Improving a nanobody against a Flavobacteriaceae dihydroorotase

The surface in question, on a Flavobacteriaceae dihydroorotase, combines a short helix, a partly hydrophobic loop and a strand near the end of the chain. The binder covering it is a 117-residue nanobody. All structures and binding effects here are computed, and none is measured.

Target sequence: MKKYLIASILTLGMLTAQAQENDLANYEIKVGDTLELNEPKSGKYKYVKFPKLNFIKKRGGIGSPSDLDGEYVVVTKVRTTKKDITKIKVKRANGRKFFNAYPSMTVHFEDALGAGEVNIK

Starting binder: QVQLAESGGGLVQPGGSLRLSCSASGGSRPIFLMGWYRQAPGKQRELVASILGAGSDLTNYADSVKGRFTISRDNVEKRVYLEMNNLKPEDTAVYYCNARRARTQYWGQGTQVTVSS

Predicted structure:
């Protein structure tokens, strides 16, 4: 009887410890994670580092950042700078290039998340 | 340099509702994590709810408030809200707004919530 009670308490304790490990303050973006692009009301991304339209056109690309609103991207590289900025590289989840021209984009992750330019999925 | 200001606290009967609001001002970079903590007399400050990013898809709640409290965030207005429903006497506390930018935390002055008959 006492041994079974001890085992039950230990099992419950392990479940609660795992729930505590999911604290949002400890969130880490990883390669393979998916983000959703969310165009700001200003219409201009600041922390998702899209090229300007004239550079897209000069590279033979098409479209604009607004065309990507609600699209999914996948993290391919993560790097933290000295100023505590997590810079990530992302590709489109559908395998297509951005603007038919760029295989990846850089995102300043914390600032993009805080500004609502990306959502975690 | 971020300053937080809470509002919406007060006295309410058990079963009642309150909506807390917190505005953020100052600072040059967006705030990526916002939340509410509370402290009752003689107790330690505890997390009530937090929201990561502006999209509201990732939230965390204390077990004691799940299903009764809802956190939300307005990134344009730089506000966070706590909708508190079905309030109980044990929810009585000073509620503090918290924000995180990179590794820096910011705290509001607190707003009193009292749930009493």
């Amino acid at each position: 009887m006492k041994k079974y009670l001890i085992a039950s308490i230990l099992t419950l304790g392990m479940l609660t410890a795992q729930a505590q490990e999911n604290d949002l303050a400890n969130y880490e973006i990883k390669v393979g994670d998916t983000l959703e692009l969310n165009e700001p009301k200003s219409g201009k991304y600041k922390y998702v580092k899209f090229p300007k339209l004239n550079f897209i056109k000069k590279r033979g690309g098409i479209g604009s950042p607004s065309d990507l609103d609600g699209e999914y991207v996948v993290v391919t590289k993560v790097r933290t700078t000295k100023k505590d900025i997590t810079k990530i590289k992302v590709k489109r989840a559908n395998g297509r290039k951005f603007f038919n021209a760029y295989p990846s984009m850089t995102v300043h992750f914390e600032d993009a998340l805080g500004a609502g330019e990306v959502n975690i999925k | 340099q971020v300053q937080l200001a809470e509002s919406g606290g007060g006295l309410v009967q058990p079963g009642g509702s309150l909506r807390l609001s917190c505005s953020a001002s100052g600072g040059s970079r967006p705030i990526f994590l916002m939340g509410w903590y509370r402290q009752a007399p003689g107790k330690q400050r505890e997390l009530v709810a937090s929201i990561l990013g502006a999209g509201s898809d990732l939230t965390n709640y204390a077990d004691s408030v799940k299903g009764r409290f809802t956190i939300s965030r307005d990134n344009v207005e730089k506000r966070v809200y706590l909708e508190m429903n079905n309030l109980k006497p044990e929810d009585t506390a000073v509620y503090y707004c918290n924000a995180r930018r990179a590794r820096t935390q910011y705290w509001g002055q607190g707003t009193q919530v009292t749930v009493s008959s």

Numbering is sequential along each chain, with no antibody scheme. Target residues are labelled as such, and all others are the binder's. At the outset, CDR1 lies against the target's helix (Glu110 to Ala115), CDR2 reaches between that helix, the target's loop (Leu24 to Tyr27) and its strand (Ile120), and CDR3 meets target Ala25 and Asp84. Each variant is built on the incumbent, the best design so far, and compared with it.

1. Problem: Ser50 grazes target Leu24, and Leu58 packs on target Ile120. If we introduce S50D/L58A, should we expect the binder to improve? Solution: No, expect no meaningful change. Asp50 packs on target Leu24, which Ala58 only brushes. New hydrogen bonds from Asn60 and Arg100 to the target's loop may offset the lost packing and a lost backbone bond at Ala54. The starting design stays.

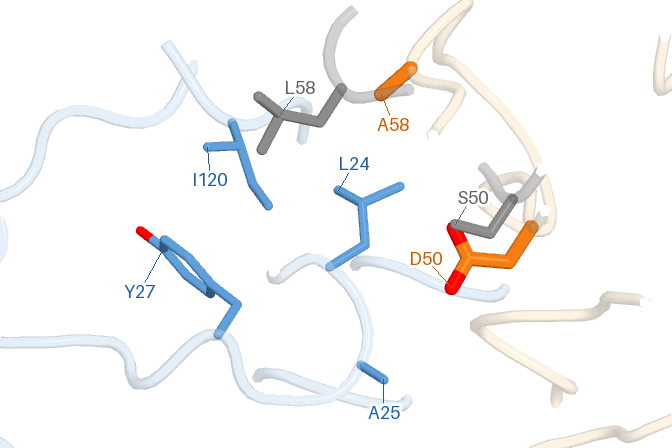
S50D/L58A beside target Leu24 and Ile120, with old side chains gray, new ones orange and target residues blue. Dashes in these pictures mark polar contacts in a single prediction; the text counts only contacts that most of the models share.

2. Problem: Arg29 forms a salt bridge with target Asp111, Phe32 packs on target Glu110, and Ala54 bonds backbone to backbone with target Leu113. With R29D/F32S/A54Y, is the binder predicted to become less sticky? Solution: Yes, far less sticky. No reliable pose emerges. Asp29 would face a like charge and Ser32 gives up an aromatic surface, but any of the three could be responsible.

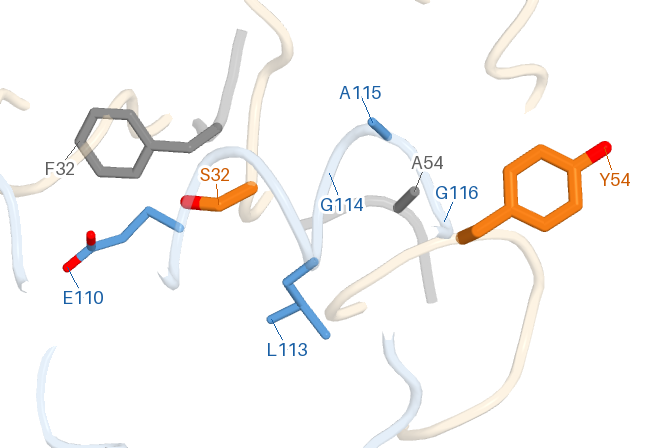
F32S and A54Y near target Glu110, Leu113 and Gly114.

3. Problem: Phe32 rests on target Glu110, and Leu52 on target Leu24, Tyr27 and Leu113. Classify the predicted effect of F32E/L52E on binding as increased, decreased or unchanged. Solution: Decreased, sharply. The binder cannot be placed with confidence. Plausibly, one new carboxylate is repelled by target Glu110 and the other is costly to bury among hydrophobic side chains.

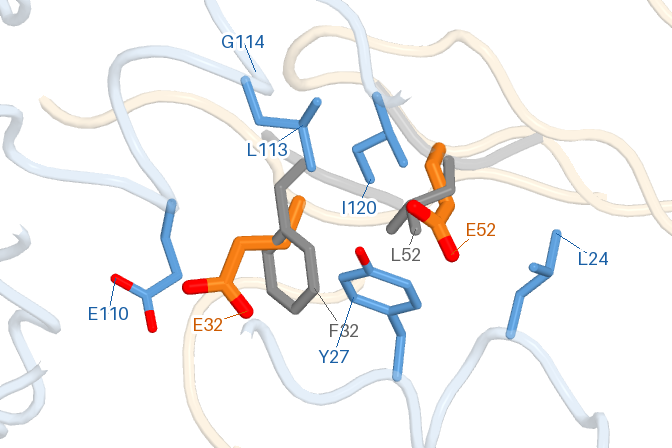
F32E/L52E laid onto the earlier pose, with target Leu24, Tyr27, Glu110 and Leu113.

4. Problem: Leu52 sits in that hydrophobic cluster, and Arg100 packs on target Ala25. Would L52V/R100Y be expected to disrupt binding? Solution: Yes, severely. The pose becomes uncertain. Valine may be too short to fill the cluster, although the loss of arginine could matter as much.

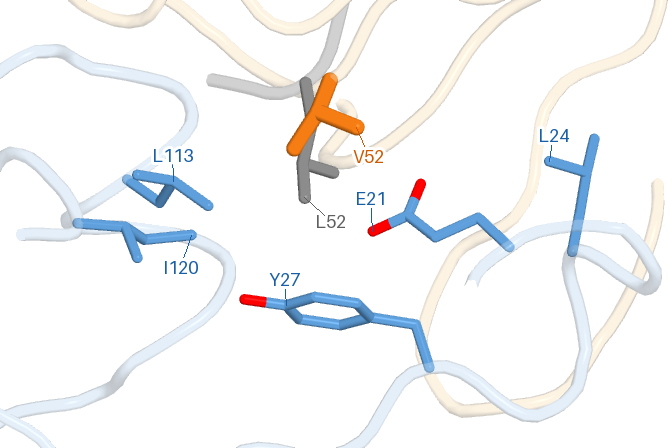
L52V among target Leu24, Tyr27, Leu113 and Ile120.

5. Problem: Ser28 and Ala102 make only glancing contact with target Tyr47 and Asp84, respectively. Is S28D/A102S predicted to bind worse than the incumbent? Solution: No, it is better, and becomes the incumbent. Ser102 packs on target Asp84 and hydrogen-bonds to its backbone, while Asp28 stays peripheral. The added hydroxyl is the likelier contributor, though neither mutation is tested alone.

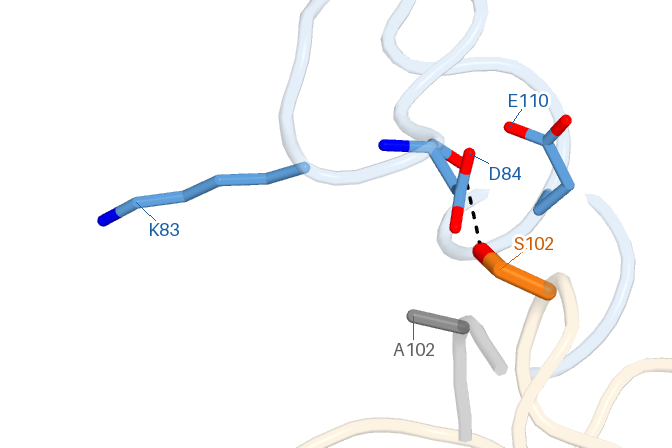
A102S near target Lys83, Asp84 and Glu110.

6. Problem: Ser50 now hydrogen-bonds to target Asn22, and Arg100 rests on target Ala25. Is S50T/R100Y a worse binder in the model? Solution: Yes, far worse. Thr50 keeps the hydrogen bond, but Tyr100 finds no lasting contact and Ser102 stops packing on target Asp84. Suspicion falls on R100Y, which also clouds the case against Val52 in variant 4.

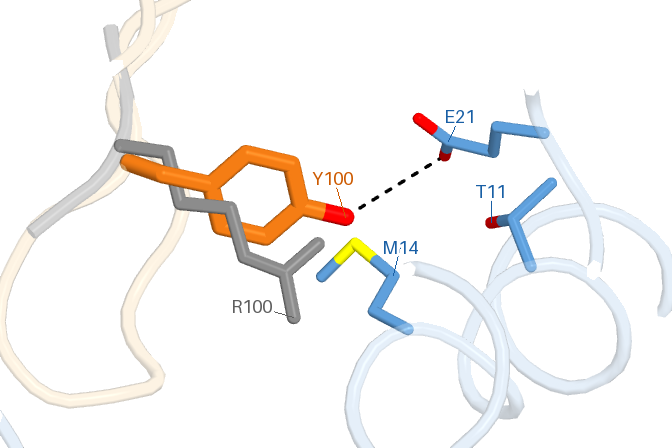
R100Y with target Thr11, Met14 and Glu21, the old binder laid onto the new pose.

7. Problem: Pro30 nestles against target Tyr47, Asp111, Gly114 and Ala115, while Gly53 skims target Leu113. Should we expect P30I/G53N to improve the binder? Solution: No, expect a decline. The pose shifts, Ile30 only grazes target Asp111, and Ala54 loses its backbone bond. Phe32 gains packing, apparently too little to compensate. Proline's compact ring probably fits the helix better than a branched chain does.

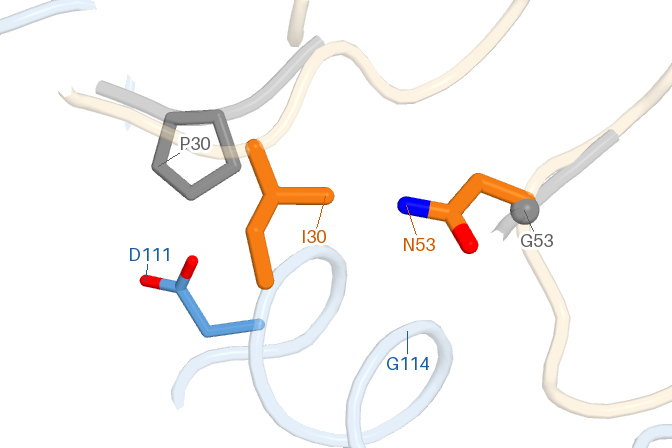
P30I/G53N near target Asp111 and Gly114, the old binder laid onto the new pose.

8. Problem: Leu52 contacts target Leu24, Tyr27 and Leu113, and Ser102 bonds to the backbone of target Asp84. Does L52A/S102E make the modelled binder less sticky? Solution: Yes, much less. No dependable pose is found. Alanine would leave a gap in the cluster, and glutamate would bring negative charge next to an aspartate; either might suffice.

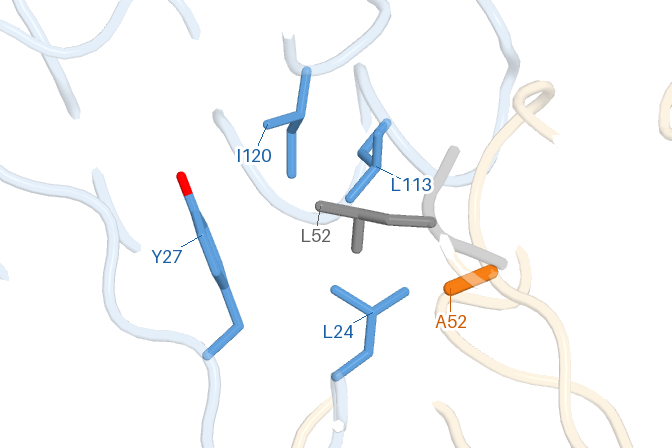
L52A facing target Leu24, Tyr27, Leu113 and Ile120.

9. Problem: Ile31 and Gly55 lightly touch target Gly114 and Asn119, respectively, and Arg100 packs on target Ala25. Does I31H/G55H/R100M increase predicted binding, decrease it or leave it unchanged? Solution: It decreases greatly. In a shifted pose, His55 reaches target Ala115, but His31 has no stable partner, Met100 scarcely meets target Ala25, and Leu58 and Asn60 leave target Leu24. Losing the charge at 100 is again a suspect, though not isolated.

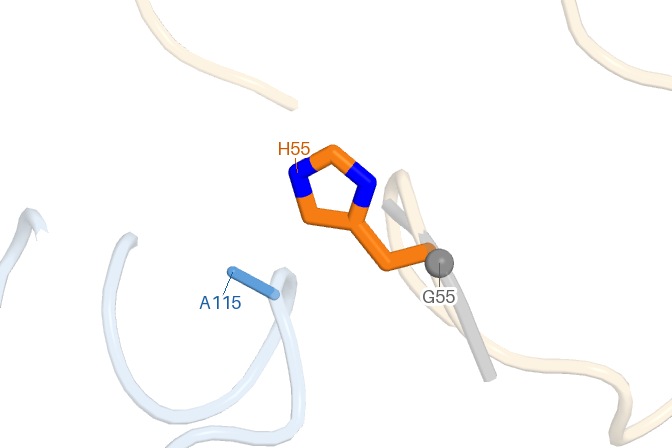
G55H by target Ala115, the old binder laid onto the new pose.

10. Problem: Pro30 lies on the target's helix, Ala54 bonds to the backbone of target Leu113, and Thr59 brushes target Leu24. Would P30H/A54I/T59V disrupt predicted binding? Solution: Yes, badly. His30 keeps proline's partners and adds a backbone bond to target Asp111, while Ile54 packs on target Gly114. However, the pose shifts, and both Ser102's hydrogen bond and Arg103's salt bridge to target Asp84 disappear. Bulk against the helix may lever CDR3 away.

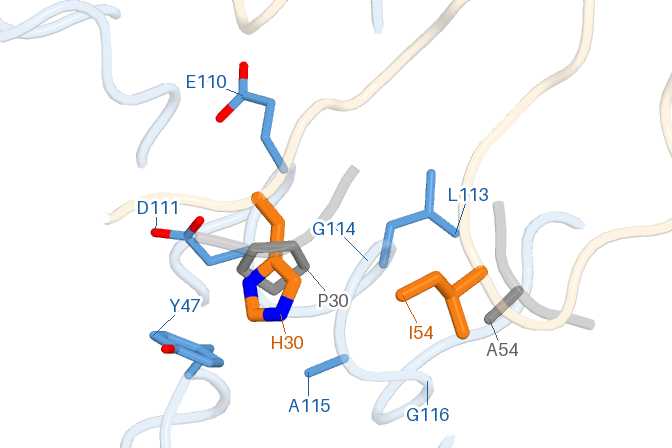
P30H and A54I against target Tyr47, Asp111, Gly114 and Ala115.

11. Problem: Gly53 and Thr59 sit at the edge of contact with target Leu113 and Leu24, respectively. Is G53N/T59A predicted to be worse than the incumbent? Solution: No, it is equivalent, and the incumbent stays. The pose moves and Asn53 holds no contact. Ala54's backbone bond and some packing go, perhaps balanced by new bonds from Arg29 and Thr104 to target Asp84. Since Asn53 is tolerated here, P30I looks the likelier cause of variant 7's decline.

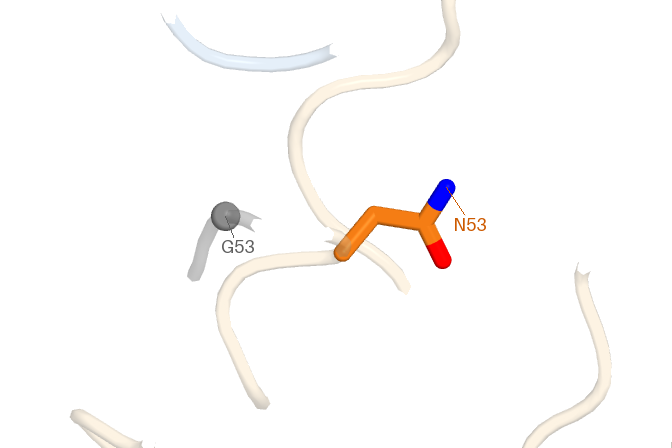
G53N, the old binder laid onto the new pose, with no target residue close enough to draw.

12. Problem: Gly55 grazes target Asn119, and Leu58 now packs on target Leu24. Is G55L/L58S a worse binder by prediction? Solution: Yes, worse. Leu55 merely brushes target Asn38 and Asn119, and Ser58 loses steady contact. Hydrophobic bulk seems to have moved from a suitable neighborhood to a polar one, although variant 1 shows that Leu58 is not always indispensable.

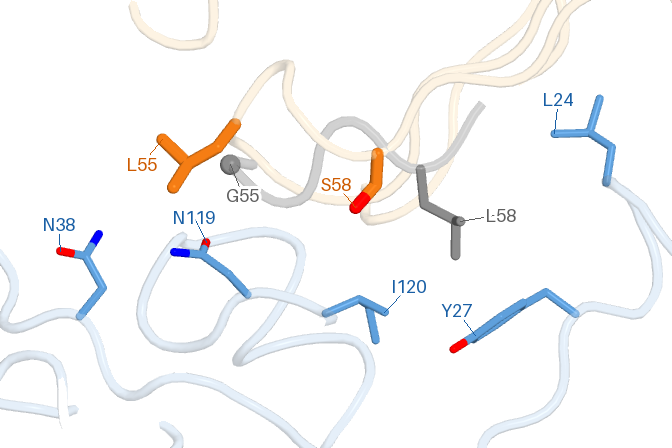
G55L/L58S with target Leu24, Asn38, Asn119 and Ile120.

13. Problem: Phe32 packs on target Glu110, and Ser56 just reaches target Asn119. If we introduce F32Y/S56G, should we expect improvement? Solution: Yes, improvement is expected, and both mutations carry forward. Tyr32 packs on target Glu110 and Leu113. Gly56 has no steady contact, but Asp57 now packs on target Asn119 and Ile120 and bonds to the latter's backbone. Glycine's flexibility may let CDR2 settle onto the strand.

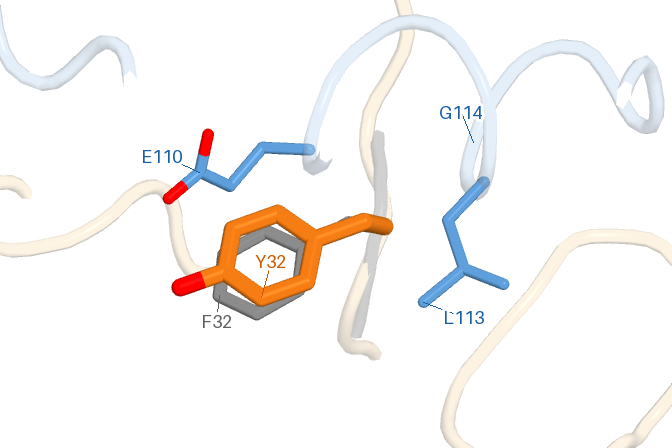
F32Y beside target Glu110, Leu113 and Gly114.

14. Problem: Gly55, Thr104 and Gln105 have no persistent target contacts in the incumbent. With G55N/T104G/Q105E, is the binder predicted to become less sticky? Solution: No, it becomes stickier, and takes over as incumbent. Asn55 hydrogen-bonds to target Asn119, while Gly104 and Glu105 remain out of contact. Leu52 adds target Ile120, Ala54 packs on target Gly114, and Ser102 bonds to target Asp111. An amide plausibly suits this polar spot better than leucine or histidine, though the credit cannot be divided.

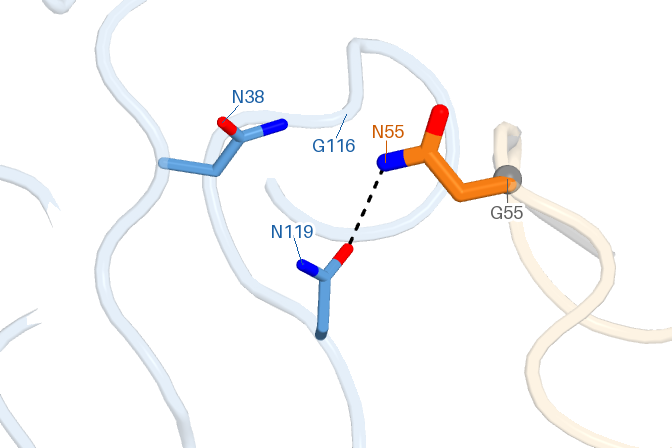
G55N near target Asn38, Gly116 and Asn119.

15. Problem: Arg29 pairs with target Asp111, Pro30 lies on the target's helix, and Leu58 packs on target Leu24 and Tyr27. How should the predicted effect of R29F/P30A/L58S on binding be classified? Solution: Decreased, by a wide margin. No trustworthy pose remains, probably because a salt bridge and two packing side chains go at once.

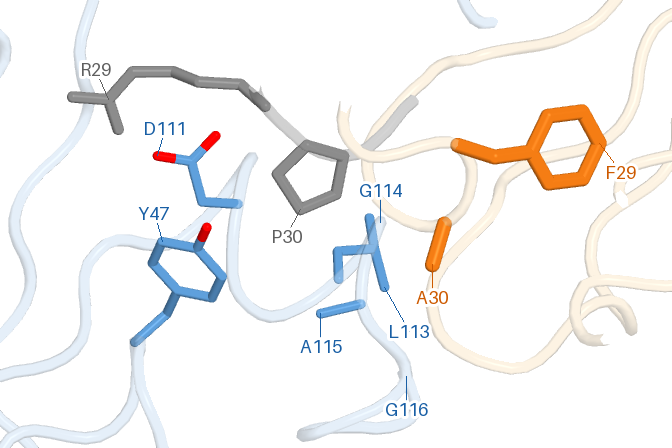
R29F and P30A laid onto the earlier pose, with target Tyr47, Asp111, Gly114 and Ala115.

16. Problem: Pro30 packs on target Tyr47, Asp111, Gly114 and Ala115, and Tyr32 on target Glu110. Would P30S/Y32F disrupt binding in the model? Solution: Yes, binding weakens. Ser30 only skims proline's partners, and Arg29's salt bridge is lost. Phe32 still packs on target Glu110 and also meets target Leu113, so the missing proline is the more likely cause.

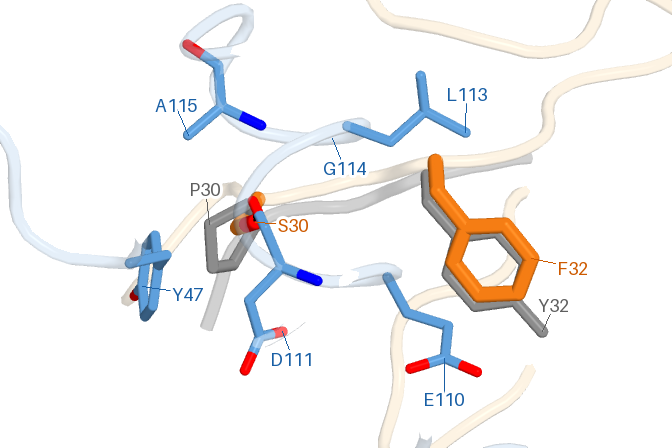
P30S/Y32F along target Tyr47, Glu110, Asp111 and Leu113.

17. Problem: Arg100 packs on target Ala25, while Arg101 has no regular partner. Is R100K/R101D predicted to bind worse than the incumbent? Solution: No, it is better, and becomes the incumbent. Lys100 only grazes target Ala25, Asp101 stays out of contact, and Tyr32 regains target Leu113. These contacts do little to explain the gain. Unlike tyrosine and methionine, lysine does preserve the positive charge at 100.

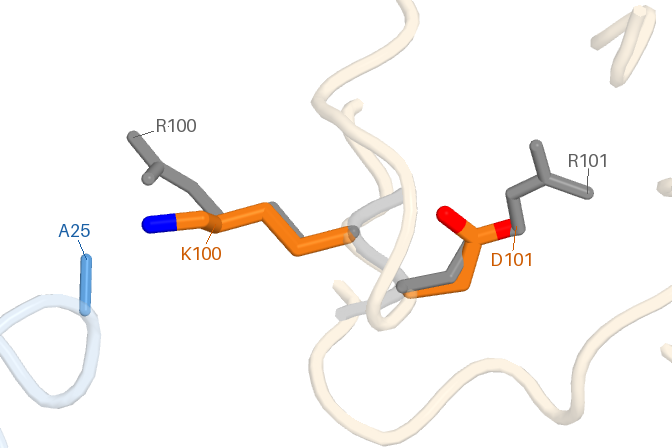
R100K/R101D near target Ala25.

18. Problem: Pro30 holds its place on the target's helix, and Lys100 brushes target Ala25. Is P30T/K100L computed to be a worse binder? Solution: Yes, far worse. Thr30 keeps the packing and adds hydrogen bonds to target Asp111, and Leu100 packs on target Ala25. Yet the pose shifts, and Arg29 and Ser102 lose their bonds to that aspartate. Threonine may compete with them, or losing the charge at 100 may be to blame.

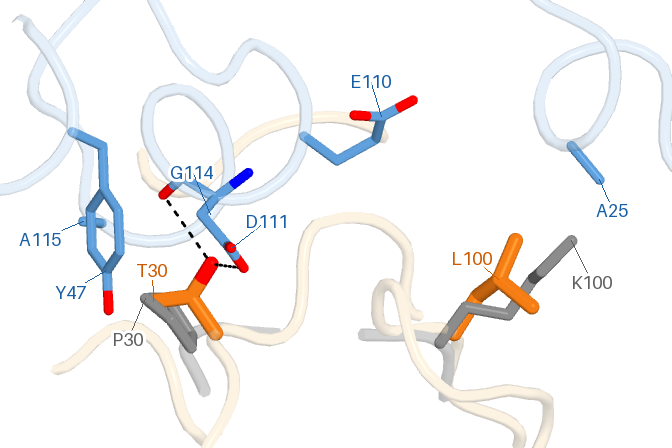
P30T/K100L with target Ala25, Tyr47, Asp111 and Ala115.

19. Problem: Arg29 forms its salt bridge with target Asp111, and Gly53 skims target Leu113. Should we expect R29T/G53Y to improve the binder? Solution: No, expect a steep decline. Thr29 packs on target Asp111 but offers no charge. Tyr53 makes only faint contacts, while Ala54 loses its hold on the helix and Asp57 leaves target Asn119. The lost bridge and a crowded CDR2 are both plausible causes.

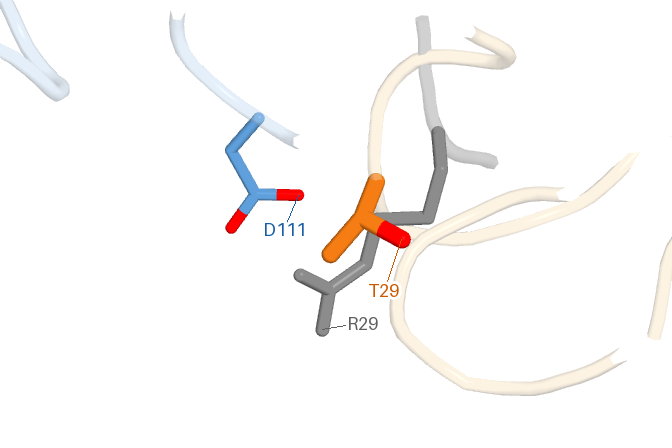
R29T beside target Asp111.

The best design overall is variant 17, carrying S28D/F32Y/G55N/S56G/R100K/R101D/A102S/T104G/Q105E. It is predicted to bind far better than the start, with a confidently modelled interface.

Final binder: QVQLAESGGGLVQPGGSLRLSCSASGGDRPIYLMGWYRQAPGKQRELVASILGANGDLTNYADSVKGRFTISRDNVEKRVYLEMNNLKPEDTAVYYCNAKDSRGEYWGQGTQVTVSS

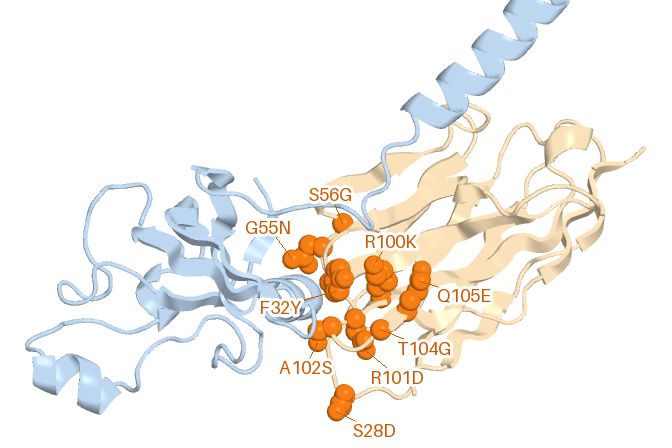
The final complex, target pale blue and binder pale orange, with side chains that differ from the start as orange spheres.

Because mutations always come in groups, the preferences at single positions are inferences. On the target's helix, the predictions favor Arg29 for its salt bridge to target Asp111, a compact Pro30, an aromatic residue at 32 over target Glu110 and Leu113, and a small Ala54 whose backbone bonds to target Leu113. A serine at 102 offers target Asp111 a further hydrogen bond.

For the hydrophobic patch of target Leu24, Tyr27, Leu113 and Ile120, they favor a full-sized leucine at 52, supported by Leu33 and the more replaceable Leu58. Around it they favor polar partners: Asn55 for target Asn119, Asp57 after a flexible Gly56 for the backbone of target Ile120, and Asn60 for the backbone of target Asn22. Position 100 fares best as lysine or arginine, although no salt bridge accounts for this.

The predictions argue against replacing Arg29 or Pro30, shortening or charging Leu52, putting acids at 32 or 102, adding large side chains at 53 or 54, and making 100 hydrophobic. They also give little reward to new contacts that cost the binder its established ones.